The binder, an antibody Fv, covers a mostly helical face of a heavy-metal-associated domain-containing protein from an Ignavibacteria bacterium. This surface comprises two helices, their adjoining loops and the edge of a strand. All structures here are computer models, and every effect on binding is a prediction drawn from them.

Target sequence: MTNKYKVTGMTCSHCVAMVQKTLSGIEGLESVIVTLDPPEAEIKMNHHIEISILNSILEKAGNYKLEESENSNSKECAD

Starting Fv: VH: QVQLQESGPGLVEPSGTLSLTCAVSGGSIGKWNLWTWVRQTPGTGLEWIGEIASGGLTNYNPSLKSRVTISVDKSKNQFSLKLSSVIAADTAAYYCARSEVPFFYFDYWGQGTLVTVSS VL: DIQMTQSPSSLSASVGDRVSITCRASQNINRKLNWYQQKPGKAPKLLINAASNLESGVPSRVSGSGSGTDFTLTISSLQSEDFATYYCQQSWSDLLTFGQGTKVEIK

Structure prediction before any mutation:
């Protein structure tokens, strides 16, 4: 399953790299794409992992936080 | 308990490609970690080369990025280093290591392997 | 790049001595500093993470302190197994860097 999150606390390309490497090292995350503009993370998971768990790990890496995004509603609108 | 073991040729010709493999035992490459290469040259100390996550995401030292490829083979529980266009300054002891996420310290290291660049 | 500068480059000491090694970062790295011990012919061994957290199995005579840019590794009473080279390493940046090392030799 793929979820998209807003990311707060990223101010430069090094911050993006830190968020990306931190999330990419979490077991169960298959793919992680982090961007600065827009400040978002797109995460493909083997199984659902609660945003609170992801945030508990990110806060240890730096001052970063994921937030739910309206555009990434998990209820898919397939064609 | 995790163990890491480097393998590969100890001698590489100038302008050739250095190629090493790290075999991981006592743990899985798919765990909460980054898999890392570090080298130690006589007189320069320790230098971080780069890292790979189990999903294939890499991050490389900018000074080496144009010549470095790190790969992972989850079916063999191994990861590898290729360094192209080698020069004498690439002569070093090469270590593989596990980087703990999210604190990024190196808690397990291989024993290291010396690679010499010489004709 | 974050430069890590250790002092001294080497020191000579006797068993029972108290020694301190400093590590200075070129910018604020908070507490994201790790210490390693390396003996000849061996890989580095992690001693301390996050400036002051002792790894399991590391004797209590080893301690770390500091935050920001200045960090210290202290061995309160040297033992024969403590003669080695010590390295600091920052993990604040995605580009990880090490100090140049401090060799602790028998006097």
């Amino acid at each position: 399953m793929t979820n998209k999150y807003k990311v707060t606390g990223m101010t430069c390309s090094h911050c993006v790299a830190m968020v990306q490497k931190t999330l990419s090292g979490i077991e169960g995350l298959e793919s992680v794409i982090v961007t600065l503009d827009p400040p978002e993370a797109e995460i493909k998971m083997n199984h659902h992992i609660e945003i609170s768990i992801l945030n508990s790990i990110l806060e240890k890496a730096g001052n970063y936080k994921l937030e739910e995004s309206e555009n990434s509603n998990s209820k898919e609108c397939a064609d | 308990q995790v163990q890491l073991q480097e393998s590969g040729p100890g001698l590489v010709e100038p302008s050739g490609t250095l190629s090493l493999t790290c075999a991981v035992s006592g743990g899985s490459i798919g765990k909460w970690n980054l898999w890392t290469w570090v080298r130690q040259t006589p007189g320069t100390g320790l230098e971080w080369i780069g890292e790979i996550a189990s999903g294939g995401l890499t991050n490389y030292n900018p000074s080496l990025k144009s010549r470095v490829t790190i790969s992972v083979d989850k079916s063999k529980n191994q990861f590898s280093l290729k360094l192209s266009s080698v020069i004498a300054a690439d002569t070093a002891a090469y270590y593989c290591a596990r980087s703990e996420v999210p604190f990024f310290y190196f808690d397990y290291w291989g024993q290291g392997t010396l690679v010499t660049v010489s004709s | 790049d974050i430069q890590m500068t250790q002092s001294p480059s080497s020191l000579s000491a006797s068993v029972g001595d108290r020694v301190s090694i400093t590590c200075r970062a070129s910018q604020n790295i908070n507490r994201k500093l790790n210490w390693y011990q390396q003996k000849p012919g061996k890989a580095p061994k992690l001693l301390i993470n996050a400036a002051s957290n002792l790894e399991s199995g590391v004797p209590s005579r080893v301690s770390g302190s500091g935050s920001g840019t200045d960090f210290t590794l202290t061995i309160s009473s040297l033992q024969s197994e403590d003669f080695a080279t010590y390295y600091c390493q920052q993990s604040w940046s995605d580009l990880l860097t090490f100090g140049q090392g401090t060799k602790v030799e028998i006097k």

Numbering is sequential along each chain. Binder residues are marked HC (heavy chain) or LC (light chain); unmarked residues are the target's. Initially, CDR-H3 lies across Met18, Lys21 and Thr22 on one helix and Ile57, Lys60 and Ala61 on the other. HC Glu51 forms a salt bridge with Lys21, and LC Lys32 hydrogen-bonds to the backbone of Lys60 and Ala61.

## Design 1: HC Trp32

HC W32Y may leave the binder about as potent as the starting design, which remains the running best. In CDR-H1, HC Trp32 rests on Ile26 and Ile57. The smaller tyrosine keeps Ile26 but exchanges Ile57 for Glu27, while HC Lys31 gains a salt bridge with Glu27. The gains and the loss plausibly cancel.

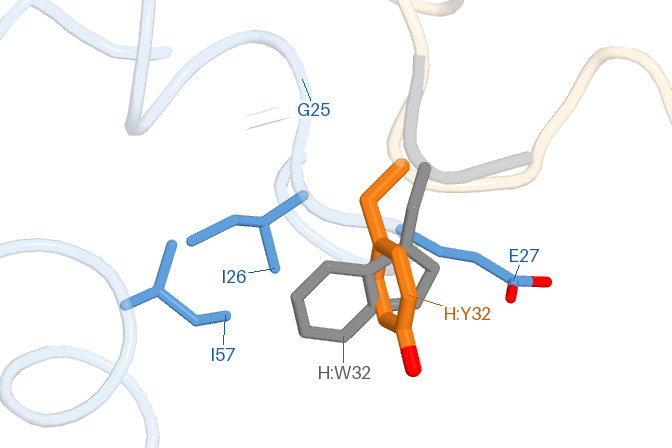
HC W32Y near Ile26, Glu27 and Ile57, with the old side chain gray, the new one orange and target residues blue. These views use one predicted model apiece and draw its polar contacts as dashes; a bond that most other predictions lack is treated as absent in the text.

## Design 2: CDR-H2 and CDR-L3

As a result of HC G55S, HC N59I and LC D94E, predicted affinity increases. HC Ser55 packs on Ser24, whereas the glycine only grazed Glu30. HC Ile59 turns a marginal contact with Lys21 into packing, a natural fit for lysine's hydrocarbon stem. The longer LC Glu94 keeps the His14 hydrogen bond and Ala17 contact, gives up Met18, and bonds to Lys21 through its backbone. The credit cannot be divided, and all three mutations enter the running best.

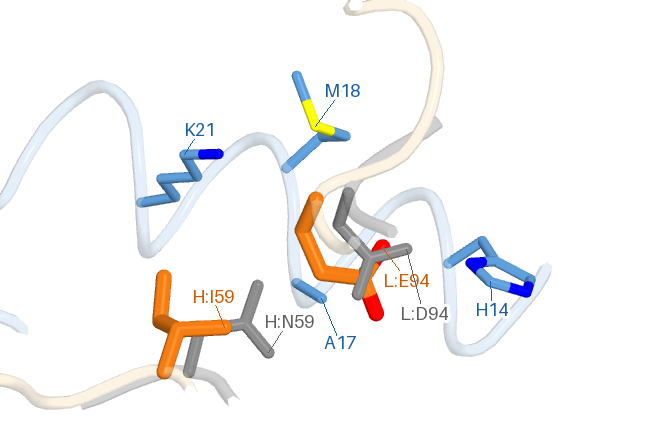
LC D94E and HC N59I with His14, Ala17, Met18 and Lys21.

## Design 3: CDR-H2 and CDR-H3

With HC S54Y, S55T and F104Y installed, the Fv is expected to be an inferior binder. HC Tyr54 still bonds to the Ser24 backbone and reaches Glu27, and HC Thr55 adds hydrogen bonds to Ser24. HC Tyr104 preserves the phenylalanine's packing on Met18, Lys21 and Thr22 while hydrogen-bonding to Thr22. These richer contacts do not explain the decline, though burying polar groups can cost more than their bonds repay.

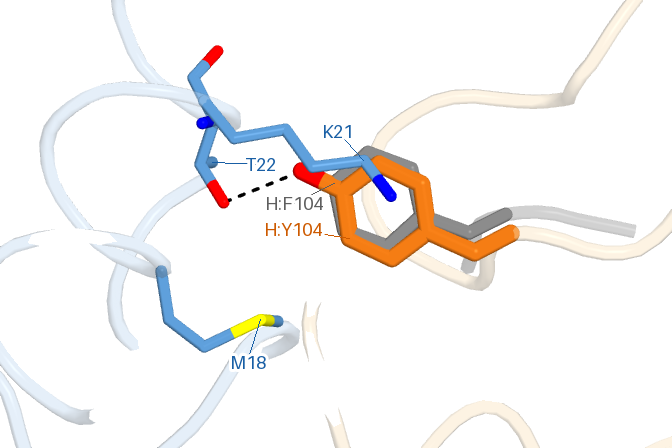
HC F104Y against Met18, Lys21 and Thr22.

## Design 4: CDR-H1 and CDR-L1

For HC W32K and L34W with LC K32E, the computed verdict is strongly unfavorable. No reliable binding mode emerges. In the running best, HC Trp32 covers Ile57, HC Leu34 lies against Lys21, and LC Lys32 bonds to the backbone of Lys60 and Ala61. Carbonyls at a helix's C-terminal end generally welcome a positive charge, so glutamate may suit them poorly, although either HC mutation could also be responsible.

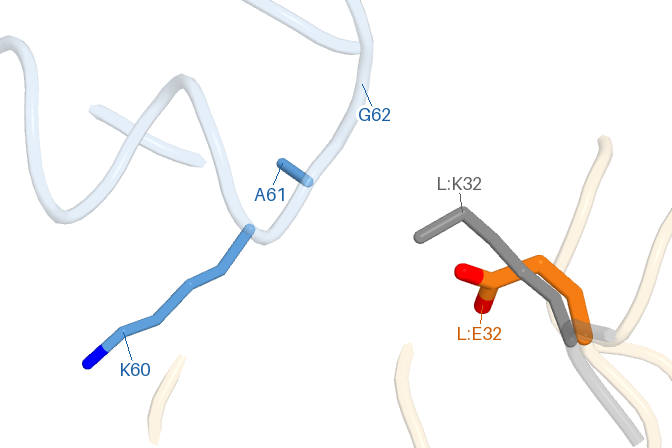
LC K32E beside Lys60, Ala61 and Gly62, with the variant laid onto the earlier design's pose.

## Design 5: CDR-H1 and CDR-H3

One would expect the HC L34W, F103S and F104Y variant to bind more weakly than the running best. The Fv shifts on the target. HC Trp34 meets Gly25 instead of Lys21, HC Ser103 loses the Lys60 contact, and HC Tyr104 leaves Met18, Lys21 and Thr22 for Lys60. HC Asn33 also loses its backbone bond to Gly25, and HC Pro102 slips off Ile57. Despite some new contacts, the displacement probably costs too much central packing.

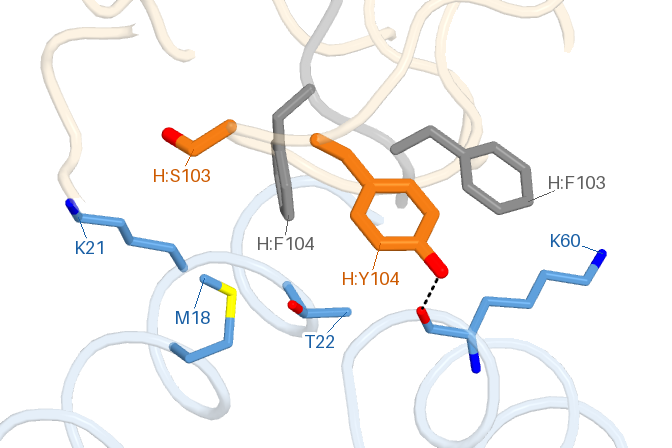
HC F104Y and F103S with Met18, Lys21, Thr22 and Lys60.

## Design 6: HC Leu57 and CDR-H3

HC L57M, F103Y and F104H may render the binder less potent than the running best. In CDR-H2, HC Met57 retains Ser24 but loses the leucine's contact with Gln20. HC Tyr103 still lies on Lys60. HC His104 keeps the phenylalanine's partners and adds a hydrogen bond to Thr22, yet a smaller, more polar ring may cover this patch less well.

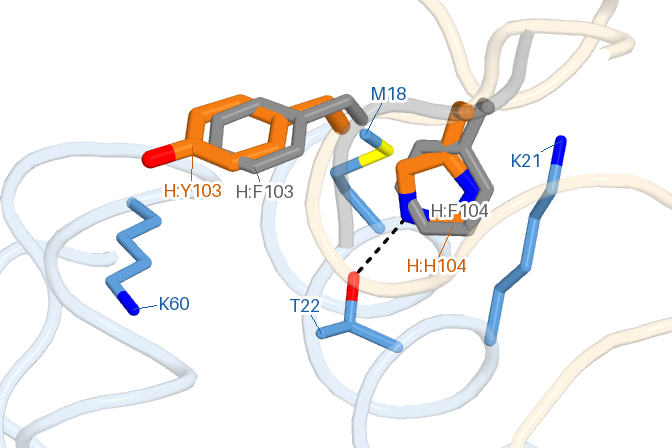
HC F104H and F103Y with Met18, Lys21, Thr22 and Lys60.

## Design 7: HC Leu57 and Phe104

With HC L57N and F104H, predicted affinity falls steeply. The model cannot place the Fv with confidence. Both mutations make nonpolar contacts polar, one over Gln20 and Ser24, the other over Met18, Lys21 and Thr22. HC His104 still allowed docking in design 6, which casts suspicion on the asparagine or the pairing.

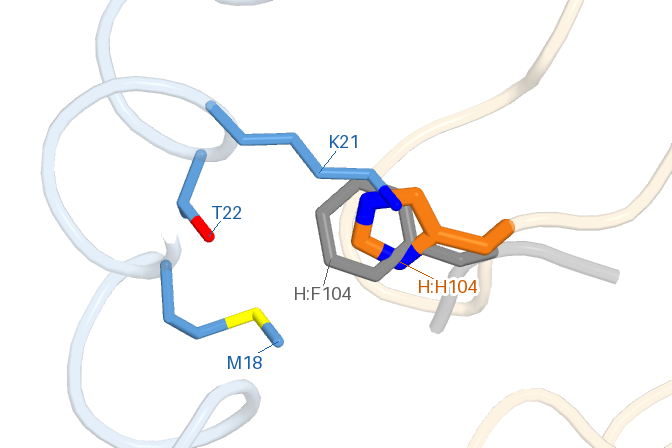
HC F104H near Met18, Lys21 and Thr22.

## Design 8: HC Ser55 and Pro102

Carrying HC S55L and P102Y, the Fv is predicted to be a far inferior binder. Its position on the target becomes uncertain. HC Ser55 had rested on Ser24, and HC Pro102 on Ile57, Lys60 and Ala61. Both replacements are bulkier and may crowd the interface, and removing proline could also loosen CDR-H3.

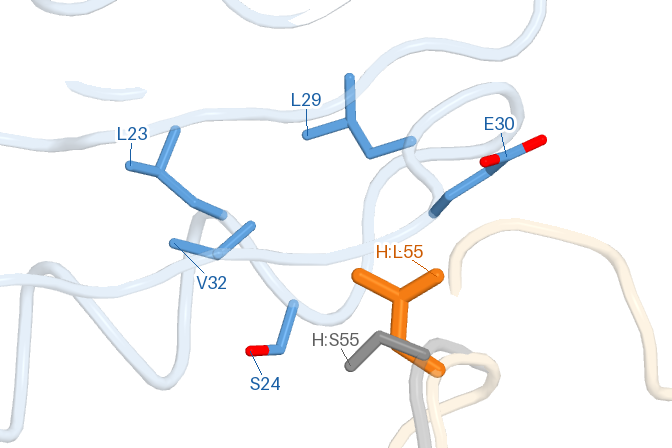
HC S55L near Leu23, Ser24, Leu29, Glu30 and Val32.

## Design 9: CDR-H1, CDR-H3 and CDR-L3

HC N33R and F104N with LC E94Q are judged highly unfavorable in the model. No credible complex results. The mutations put a long cation where HC Asn33 bonds to the Gly25 backbone, remove the aromatic cover from Met18, Lys21 and Thr22, and neutralize the partner of His14. Any of these could contribute.

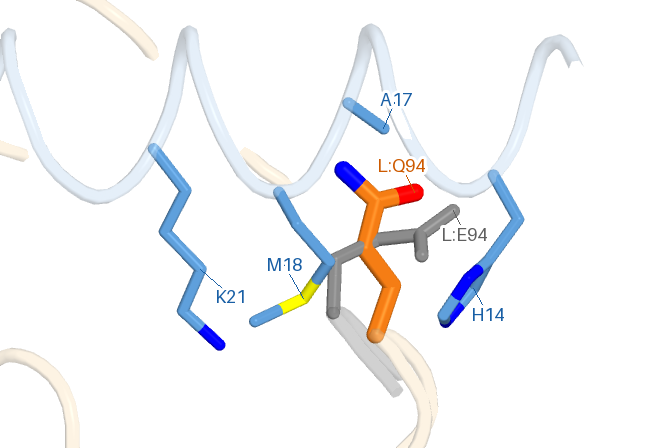
LC E94Q near His14, Ala17, Met18 and Lys21.

## Design 10: HC Ser54 and LC Trp92

One would expect the variant with HC S54A and LC W92Y to bind more tightly than the running best. HC Ala54 gives up the serine's hydrogen bond to the Ser24 backbone and makes no lasting contact. LC Tyr92, like the tryptophan, only brushes Met18, although nearby LC Glu94 now packs on His14. The contacts offer little explanation, but the lost bond appears dispensable. Both mutations are carried forward.

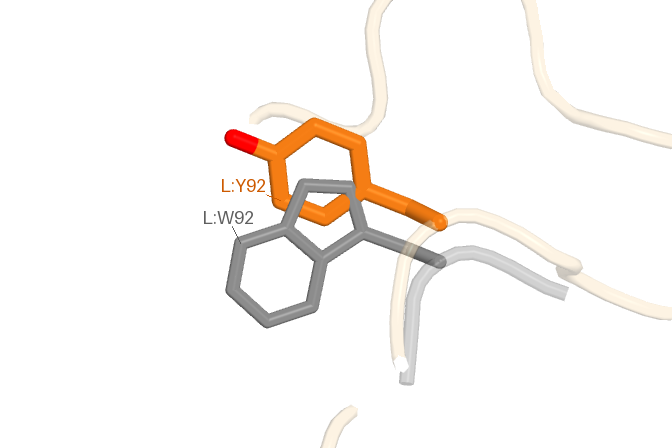
LC W92Y, with no target residue close enough to be drawn.

## Design 11: HC Phe103

HC F103L may make the binder more potent than the running best. Leucine packs on Lys60 just as phenylalanine did, so the contacts do not reveal why. A compact aliphatic side chain perhaps fits the lysine stem more comfortably than a ring. Made alone, this mutation earns the credit and joins the running best.

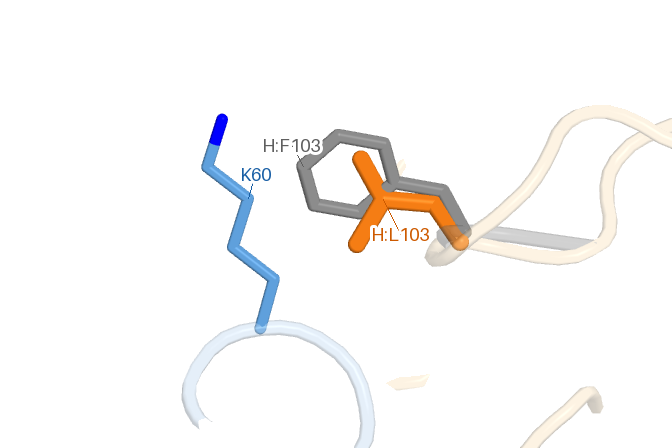
HC F103L beside Lys60.

## Design 12: Across the HC loops

As a result of HC G30P, S55T and P102V, computed affinity drops sharply. HC Pro30 loses the glycine's faint contact with Glu27, while HC Thr55 extends its packing over Ser24, Leu29, Glu30 and Ser31. HC Val102 holds Lys60 and Ala61 but misses Ile57. HC Leu103 also leaves Lys60, and LC Lys32 switches its backbone partner from Lys60 to Ala61. Gains elsewhere seem not to offset a looser hold on this helix.

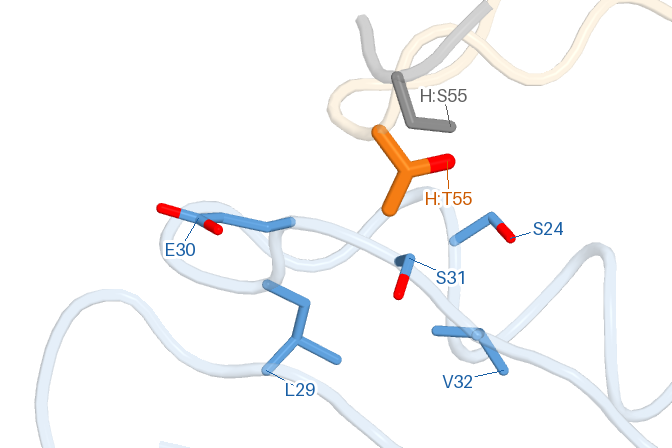
HC S55T with Ser24, Leu29, Glu30, Ser31 and Val32.

## Design 13: HC Lys31, HC Pro102 and LC Tyr92

With HC K31R and P102I and LC Y92F installed, the model points to a much poorer binder. It finds no dependable pose. Arginine keeps the charge that paired with Glu27, and phenylalanine removes only a hydroxyl from a residue skimming Met18. Losing the proline against Ile57, Lys60 and Ala61 is thus the likeliest cause, though it is not isolated.

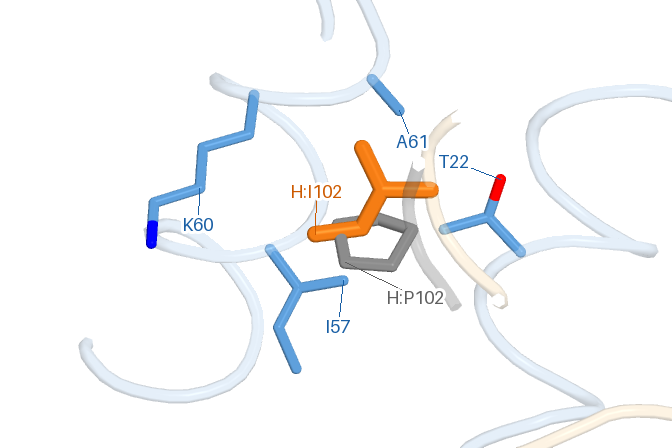
HC P102I near Thr22, Ile57, Lys60 and Ala61.

## Design 14: LC Ser91

For LC S91N, the predicted effect on binding is unfavorable. Serine and asparagine both lie at the fringe of Met18, but LC Glu94 loses its packing on His14. The larger side chain may act indirectly by disturbing CDR-L3.

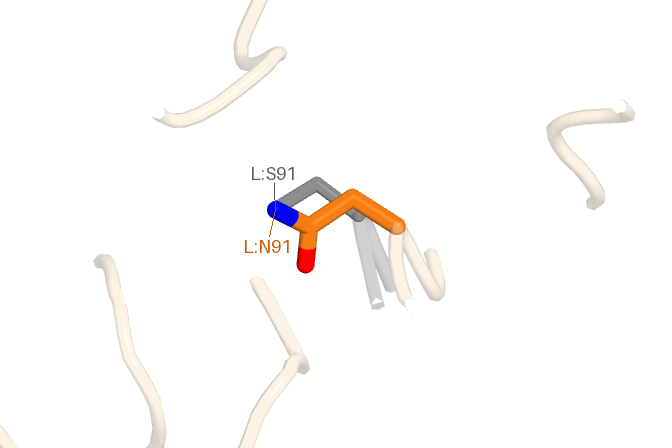
LC S91N, with no target residue near enough to be shown.

## Design 15: HC Phe104, LC Lys32 and LC Leu96

One would expect HC F104Y with LC K32H and L96Y to give far weaker binding than the running best. No trustworthy docking is obtained. A hydroxyl enters the contact with Met18, Lys21 and Thr22, a shorter, mostly neutral histidine replaces the lysine bonded to the Lys60 backbone, and a bulky ring appears at the margin of Lys21. Their effects cannot be separated.

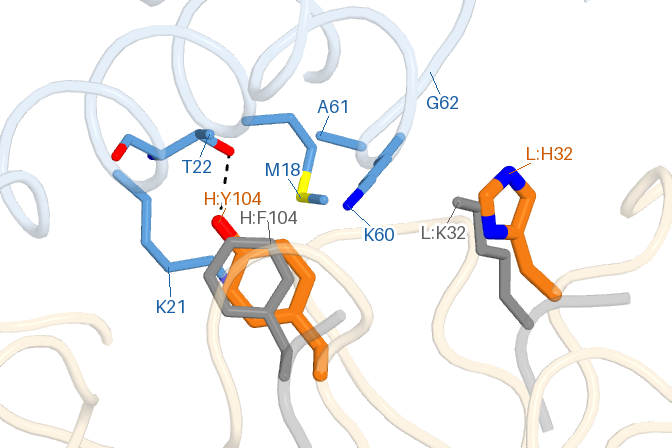
HC F104Y and LC K32H with Met18, Lys21, Thr22, Lys60, Ala61 and Gly62.

## What the target asks of a binder

The best overall is design 11, which carries HC S54A, G55S, N59I and F103L with LC W92Y and D94E. It is predicted to bind far better than the starting Fv, with moderate confidence in its modeled interface.

Final Fv: VH: QVQLQESGPGLVEPSGTLSLTCAVSGGSIGKWNLWTWVRQTPGTGLEWIGEIAASGLTIYNPSLKSRVTISVDKSKNQFSLKLSSVIAADTAAYYCARSEVPLFYFDYWGQGTLVTVSS VL: DIQMTQSPSSLSASVGDRVSITCRASQNINRKLNWYQQKPGKAPKLLINAASNLESGVPSRVSGSGSGTDFTLTISSLQSEDFATYYCQQSYSELLTFGQGTKVEIK

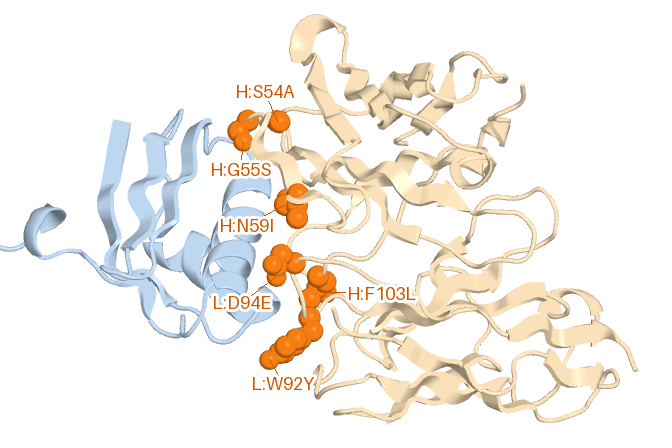
The final complex, with the target pale blue, the binder pale orange and side chains that differ from the start as orange spheres.

The predictions favor a nonpolar CDR-H3 spanning both helices: HC Phe104 on Met18, Lys21 and Thr22, HC Pro102 on Ile57, Lys60 and Ala61, and HC Leu103 on Lys60. Every design replacing HC Phe104 or Pro102 fares worse, although neither is ever mutated alone.

Around this core, the favored design surrounds Lys21 with HC Leu34, HC Ile59 and the acidic HC Glu51, and lays HC Leu57 over Gln20 and Ser24. Polar anchors come from HC Lys31 at Glu27, the HC Asn33 backbone at Gly25, LC Lys32 at the Lys60 backbone and LC Glu94 at His14. HC position 32 accepts tryptophan or tyrosine.

The models prefer small residues at HC 54, HC 55 and LC 91. They argue against added bulk at HC 34, against giving up LC Lys32, and against making the core more polar for the sake of extra hydrogen bonds.